A minibinder against the thiol:disulfide interchange protein DsbD from Pseudoxanthomonas

The binder covers an exposed strand edge of DsbD, together with nearby loops bearing aromatic and charged side chains and a stretch near the N-terminus. Every structure and binding effect described here comes from computed models, and none has been measured.

Target sequence: MMWHWKQAVAGLLLGALALATPALAQEEVDLDWQWRAEPVAGAPGEVELVATAPIRQGWIVYASGFDAGDFGPRPAKLVVEAGGEPLQPLRSEGAQSRSDRNFAGEYSYTYFAGQATFRQRVRLDAGARQVRGTLAGQSCREASGLCTLFNAPFAVVP

Starting binder, 81 residues: MKAVAKLDADGKLFVKIEKDDGRVFSFFLKEKLEKNDPVIITLTEREDGTLKAEVSGLDEDKKEKLKKELDEAIEEINSLR

Here is the predicted structure of the unmutated complex.
């Protein structure tokens, strides 16, 4: 099987005349992440980062902490780049479990529908004004199987 | 635009696309291909960010089926912001 990839300049239809161009129907694919830091009882100097996002009807967001193999769903990952140290694996609050099958056998994963909620415990650096990093993951439209990757930067005031 | 395609063990083509704006999409095509099928898929990103696809190298029946699936996926991608 031979594969070719090209980038070409597409023709854009622009006219000086008052031509009716069709309005493109567009749907936002980006997740609207909301971030907060919650204090950790009995542990001054620690916070729990909480990320939430609504999920469009018909879409899911894969949760964290599962391994579904090379061709299965991709788990979410959170990297702290500045302001603190992660203390525990990324947690998924309210995720549902599912098992499925591919040519390599059965696999299990967790996912969100309706709303995604991730939690990350962090030890703050001394004097940190923010915790910064990236939440990366995969979202898919269930009916079509179309998937997109997200790579959401964050900056949370503790 | 960057794109890769891989044929999985079931004969389904996995396609992954990174648009010029950095967004990444992926999908499988359902039409089963043999690893020796001489298929060429050309993907183009237009100046307005919309994608288009062309398929060649296959017999007409497989080409039409694969083109239809690819166009459906591309149209779905073009409908997203």
């Amino acid at each position: 099987m031979m594969w070719h990839w090209k980038q070409a300049v597409a023709g854009l239809l622009l006219g000086a005349l008052a031509l009716a161009t069709p309005a493109l129907a567009q749907e936002e694919v980006d997740l609207d992440w909301q971030w907060r830091a919650e204090p950790v009882a009995g542990a001054p100097g620690e916070v729990e980062l909480v990320a939430t996002a609504p999920i469009r009807q018909g879409w899911i967001v894969y949760a964290s902490g599962f391994d579904a193999g090379d061709f299965g769903p991709r788990p979410a990952k959170l990297v702290v780049e500045a302001g603190g140290e992660p203390l525990q694996p990324l947690r998924s609050e309210g995720a549902q479990s599912r098992s499925d099958r591919n040519f390599a056998g059965e696999y299990s994963y967790t996912y969100f529908a309706g709303q995604a909620t991730f939690r990350q415990r962090v030890r703050l650096d001394a004097g940190a004004r923010q915790v910064r990093g990236t939440l990366a993951g995969q979202s898919c439209r269930e009916a079509s199987g179309l998937c997109t990757l997200f790579n959401a930067p964050f900056a949370v005031v503790p | 635009m960057k794109a890769v395609a891989k044929l999985d063990a079931d004969g389904k083509l996995f396609v992954k696309i990174e648009k010029d704006d950095g967004r990444v999409f992926s999908f499988f095509l359902k039409e089963k291909l043999e690893k020796n099928d001489p298929v060429i898929i050309t993907l183009t990103e237009r100046e307005d960010g919309t994608l288009k696809a062309e398929v060649s190298g296959l017999d007409e029946d497989k080409k039409e089926k694969l083109k239809k699936e690819l166009d459906e996926a591309i149209e779905e991608i073009n409908s997203l912001r």

At the outset, the binder's third strand pairs through V24 and S26 with target L149 and C147. Binder F25, F27 and I77 gather around target L146, and binder E76 forms a salt bridge with target R141. The binder's tail lies along target Q26, E27 and V29. Each mutant is made from, and compared with, the best design so far, called the incumbent.

Mutant 1. I'd call A9P+S79A a predicted winner for binding the target, and it becomes the incumbent. The binder settles differently, yet loop residue 9 still rests against target F103, and helix residue 79 keeps its backbone hydrogen bond to target E27. Proline may stiffen the loop and alanine generally suits a helix, but neither can be credited separately.

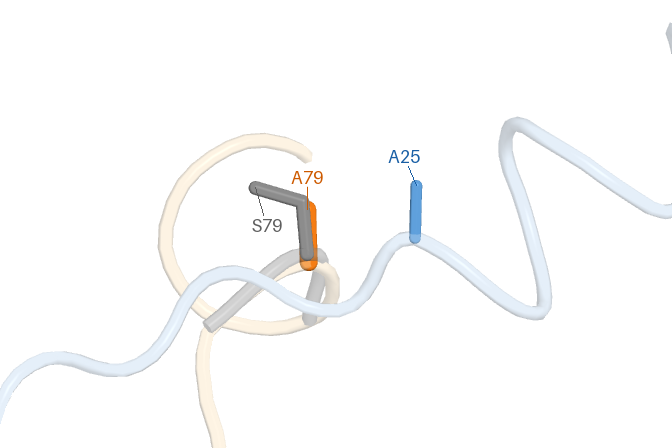
Close-up of S79A with target A25, showing the old side chain in gray, the new one in orange and the target in blue, as in all the close-ups. Only one of the repeated predictions is pictured each time, with dashes for its possible hydrogen bonds; the description keeps to bonds found in a majority of the models.

Mutant 2. Following D10R, predicted binding is essentially unaltered, and the incumbent stays. The binder's loop aspartate lies against target F103, whereas arginine only grazes it. Since the charge is reversed as well, neither this contact nor the negative charge seems to matter much.

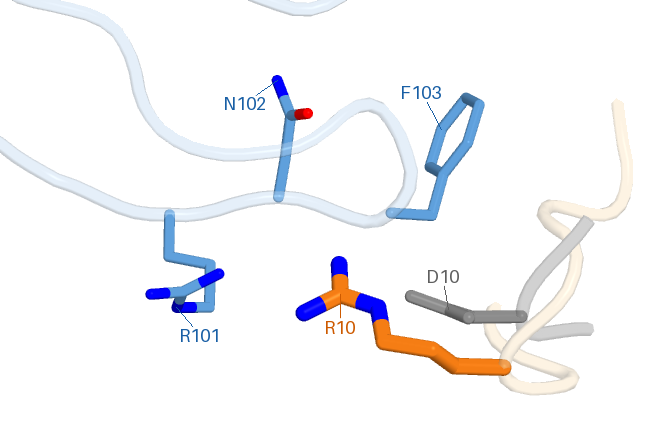
Close-up of D10R with target R101, N102 and F103.

Mutant 3. Assuming the binder acquires A79K, the complex is expected to be far less stable, so alanine stays. The backbone hydrogen bond to target E27 survives, but the binder repositions. That bond cannot explain the loss; perhaps the end of the helix accommodates a small serine or alanine more easily than a long, charged lysine.

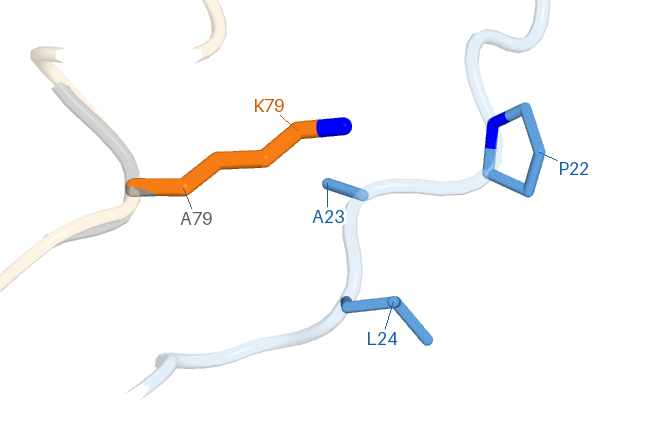
Close-up of A79K with target P22, A23 and L24, the old binder laid onto the new pose.

Mutant 4. The computed binding call for S26E+A73H is a gain, and both substitutions pass to the new incumbent. On the binder's third strand, S26 offers only backbone pairing with target C147. Glutamate keeps this and adds a salt bridge to target R74, a hydrogen bond to Q138 and contact with L149. On the helix, H73 reaches target S144, where alanine has no lasting contact. The binder also moves, and this pair alone cannot tell us which substitution helps.

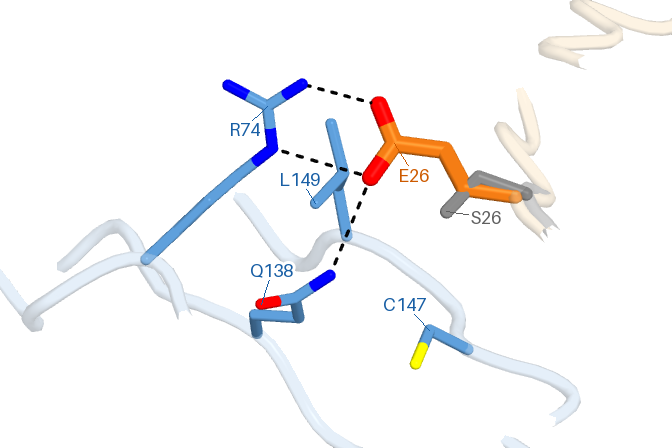
Close-up of S26E with target R74, Q138, C147 and L149, the old binder laid onto the new pose.

Mutant 5. Predicted affinity after E26S stands about level with that of the incumbent, which keeps its glutamate. This reversion shifts the binder and gives up the contacts with target R74, Q138 and L149, leaving the backbone pairing with C147. Because histidine remains, the tie suggests that A73H supplies much of the preceding gain. An exposed salt bridge can look persuasive yet add little, since both partners must shed water.

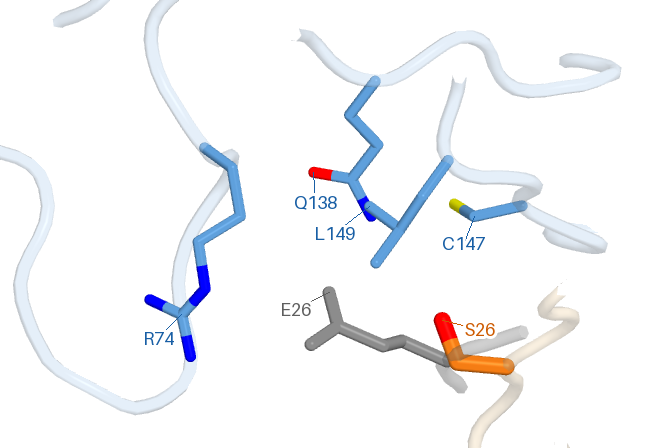
Close-up of E26S with target R74, Q138, C147 and L149.

Mutant 6. Against the incumbent, E26Y roughly ties on predicted affinity and is not kept. Tyrosine loses the salt bridge to target R74, but hydrogen-bonds to Q138, lies against Q138, C147 and L149, and preserves the strand pairing. As the binder adjusts, its K6, D8 and F14 leave target F71. Serine, glutamate and tyrosine fare alike at position 26, suggesting that their shared backbone bond matters most.

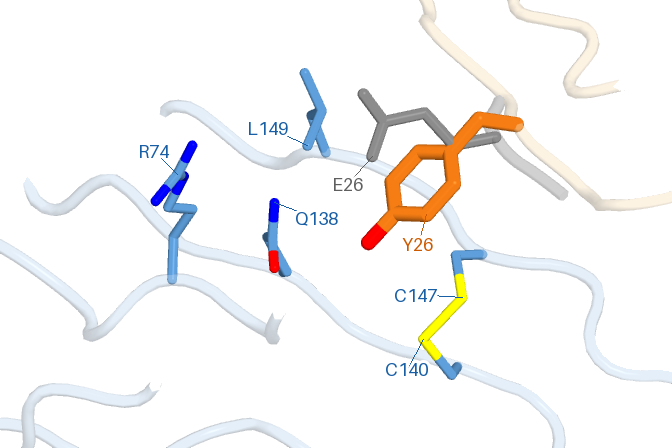
Close-up of E26Y with target R74, Q138, C140, C147 and L149.

Mutant 7. I'd call M1Y+V39I a predicted loser for binding, and the incumbent stands. Both positions lie in binder loops, and neither makes lasting contact with the target before or after. The binder's placement changes, but the contacts do not explain the loss.

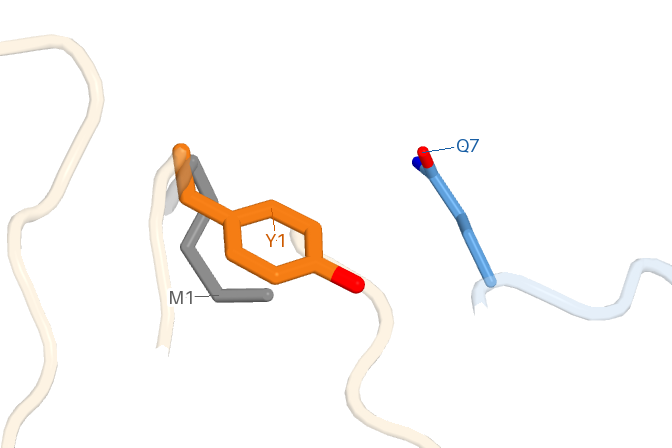
Close-up of M1Y with target Q7, the old binder laid onto the new pose.

Mutant 8. Following L33K+I77H, predicted binding is sharply reduced, and both are discarded. The model no longer places the binder reliably, so there are no new contacts to read. In the incumbent, helix residue I77 presses against target L146, while loop residue L33 is off the interface. A polar histidine may suit that leucine poorly, though lysine could also disturb the binder's fold.

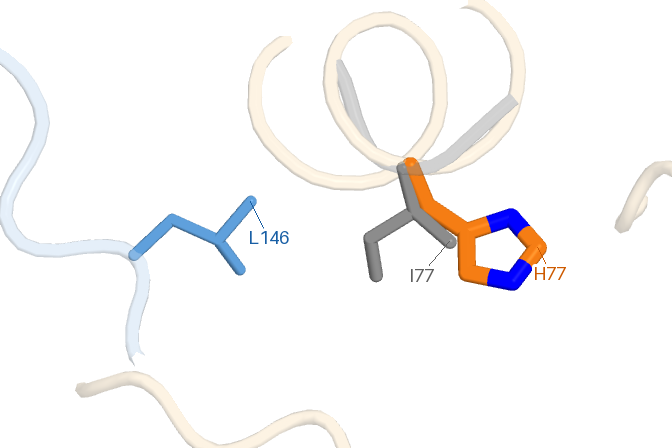
Close-up of I77H with target L146, the variant laid onto the earlier design's pose.

Mutant 9. Assuming the binder acquires I77V, the modelled complex is much less stable, so isoleucine stays. Valine still touches target L146, but the binder sits differently. Only a methylene group has gone, which suggests that this position needs a close fit as well as a hydrophobic side chain.

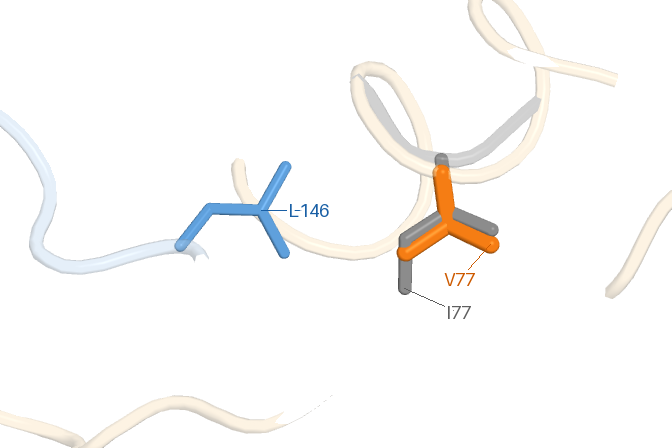
Close-up of I77V with target L146, the old binder laid onto the new pose.

Mutant 10. The predicted binding call for I41S+E47I is a loss, and the pair is dropped. Neither binder position, 41 in the fourth strand or 47 in a loop, holds the target in either form. Elsewhere, binder D8 loses contact with target F103. The effect appears indirect, perhaps because serine weakens the binder's internal packing, but the two substitutions are not separated.

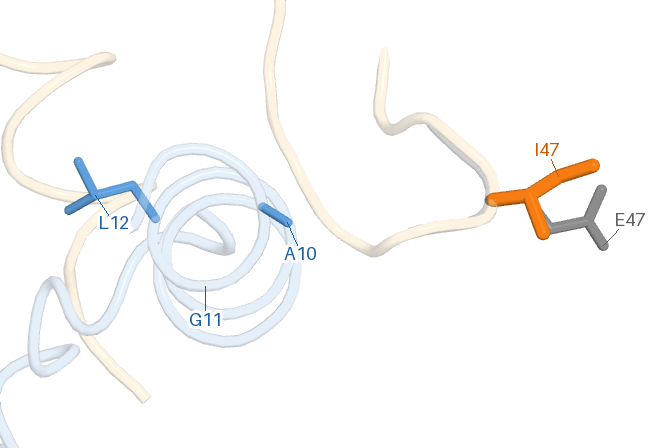
Close-up of E47I with target A10, G11 and L12.

Mutant 11. Computed affinity after K6L+E47Q stands about level with that of the incumbent, which remains. K6, in the binder's first strand, leans on target F71. Leucine does not, and binder D8 and F14 also let go of that ring, while position 47 stays off the interface. These particular F71 contacts seem dispensable.

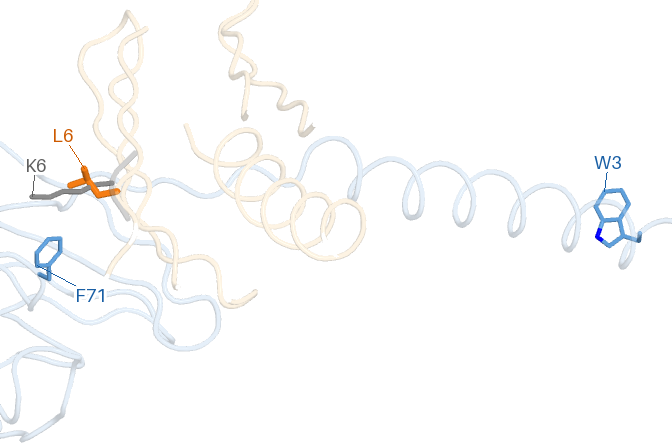
Close-up of K6L with target W3 and F71.

Mutant 12. Against the incumbent, V4A+D37V loses on predicted affinity and is set aside. Neither the binder's first-strand position 4 nor its loop position 37 engages the target steadily, before or after. The binder moves, but no direct contact accounts for the result.

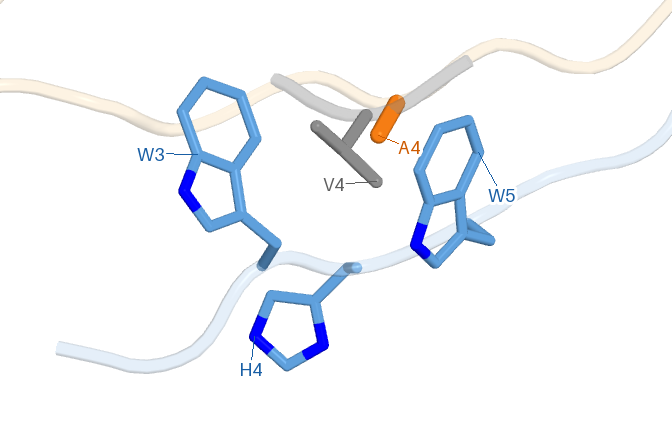
Close-up of V4A with target W3, H4 and W5.

Mutant 13. I'd call V24L a heavy loser for predicted binding, so valine stays. Both residues make backbone hydrogen bonds with target T148 and L149 and rest against L149, although the binder's position changes. The contacts therefore leave the loss unexplained. Valine's compact, beta-branched shape favors strands, and may hold this part of the binder's third strand in better alignment.

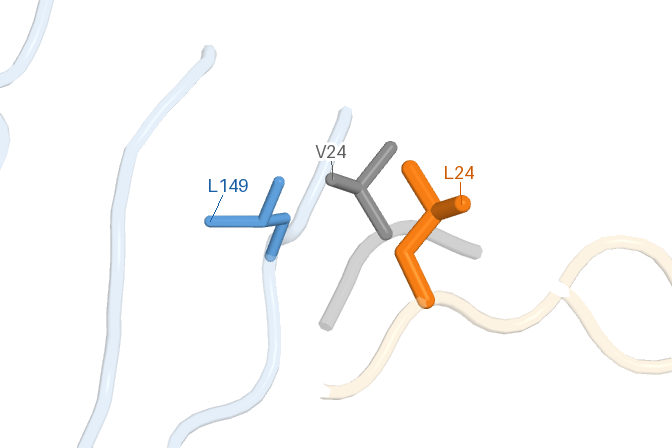
Close-up of V24L with target L149.

Mutant 14. Following R46L, modelled binding is about unaltered, and the incumbent is retained. Neither side chain at this position in the binder's fourth strand keeps contact with the target. The binder shifts and its R81 picks up target E28, with no evident benefit.

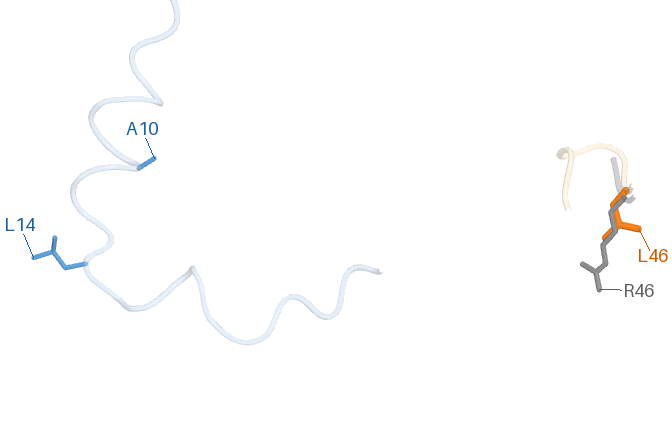
Close-up of R46L with target A10 and L14.

Mutant 15. Assuming the binder acquires D8L, the complex is predicted to be more stable, and this mutant becomes the incumbent. Position 8, in the binder's first strand, touches target F71 and F103 both before and after, with some repositioning of the binder. The likely improvement is chemical: leucine offers these aromatic rings a nonpolar surface, whereas aspartate is costly to shield from water.

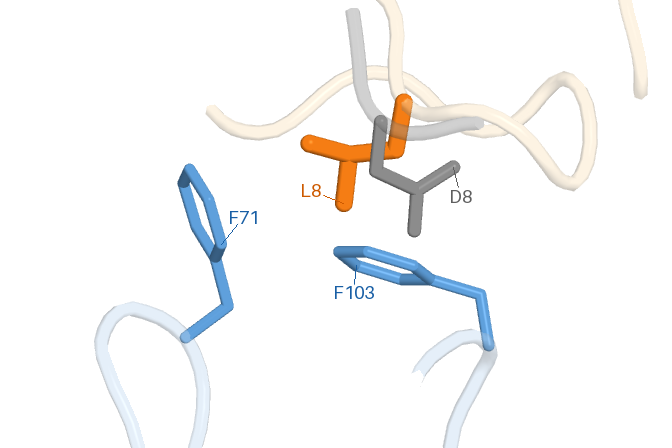
Close-up of D8L with target F71 and F103.

Mutant 16. The computed binding call for D10E+E76K is a large loss, and neither is kept. The model finds no dependable arrangement for the complex. In the incumbent, binder D10 touches target F103, while helix residue E76 forms a salt bridge with target R141, hydrogen-bonds to S144 and contacts L146. Lysine would bring positive charge up to R141, making E76K the likelier cause, although it is not tested alone.

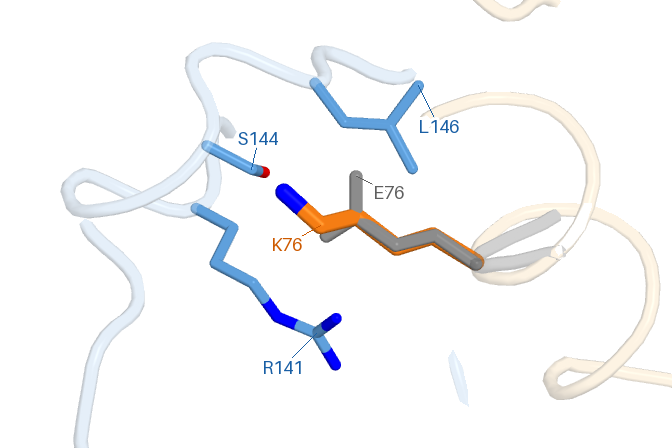
Close-up of E76K with target R141, S144 and L146, the variant laid onto the earlier design's pose.

Mutant 17. Predicted affinity after F27Q stands far below that of the incumbent, so phenylalanine stays. This residue in the binder's third strand lies against target L146. Glutamine still touches it and adds hydrogen bonds to the backbone of target S144 and L146. However, the binder moves: its R23 loses target V29 and the salt bridge to D30, and its V24 loses the bond to target T148. The new polar bonds apparently cannot replace the ring's hydrophobic packing.

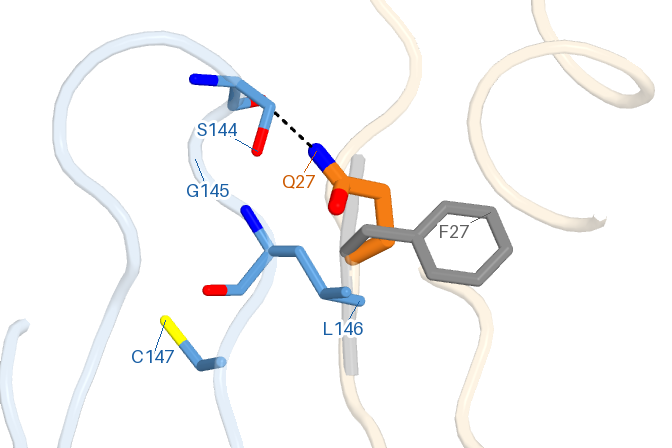
Close-up of F27Q with target S144, G145, L146 and C147, the old binder laid onto the new pose.

Mutant 18. Against the incumbent, D10E+R81E loses on predicted affinity and is not adopted. Binder E10 keeps the contact with target F103. At the binder's terminus, R81 touches target Q26 and E28 and bonds to the E27 backbone, whereas glutamate merely brushes target A25. The binder shifts, also parting its R23 from target V29 and its A79 from target E27. Repulsion from this acidic stretch is plausible, though R81E is not isolated.

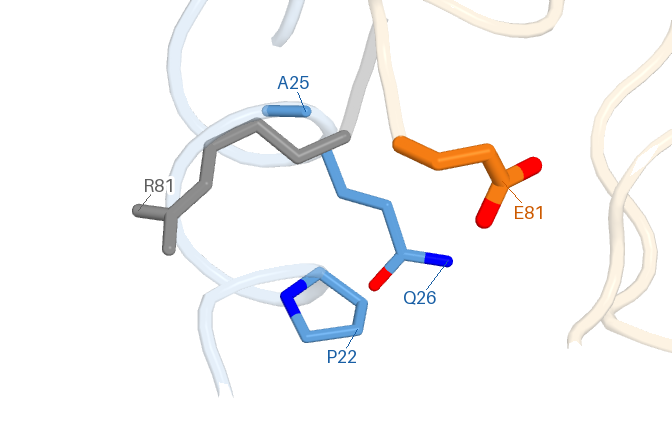
Close-up of R81E with target P22, A25 and Q26.

The best design overall is mutant 15, carrying D8L+A9P+S26E+A73H+S79A. Its interface is modelled with confidence, and its predicted binding is far better than that of the starting binder.

Final binder: MKAVAKLLPDGKLFVKIEKDDGRVFEFFLKEKLEKNDPVIITLTEREDGTLKAEVSGLDEDKKEKLKKELDEHIEEINALR

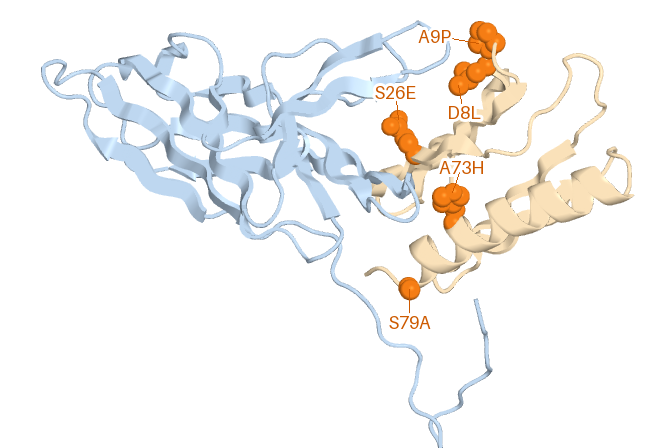
The whole final complex, with the target in pale blue, the binder in pale orange and the side chains that differ from the start as orange spheres.

The predictions favor a binder that pairs with the target's C147 to L149 strand edge and surrounds target L146 with well-fitted hydrophobic side chains. That means valine at binder position 24, phenylalanine at 27 and isoleucine at 77, with F25 also in contact but never varied. Position 26 supplies backbone pairing and accepts quite different side chains. Against target F71 and F103, the models prefer leucine to aspartate at binder position 8.

Around this center, the predictions favor an acidic binder residue 76 facing target R141, histidine at 73 beside target S144, a small residue at 79, and arginine at 81 along the target's acidic stretch. The evidence for 73, 76 and 81 is less direct, since each changes only alongside another substitution. They argue against shrinking binder I77, making F27 polar, replacing V24 with leucine, putting lysine at 79, or assuming that positions away from the interface can be changed freely.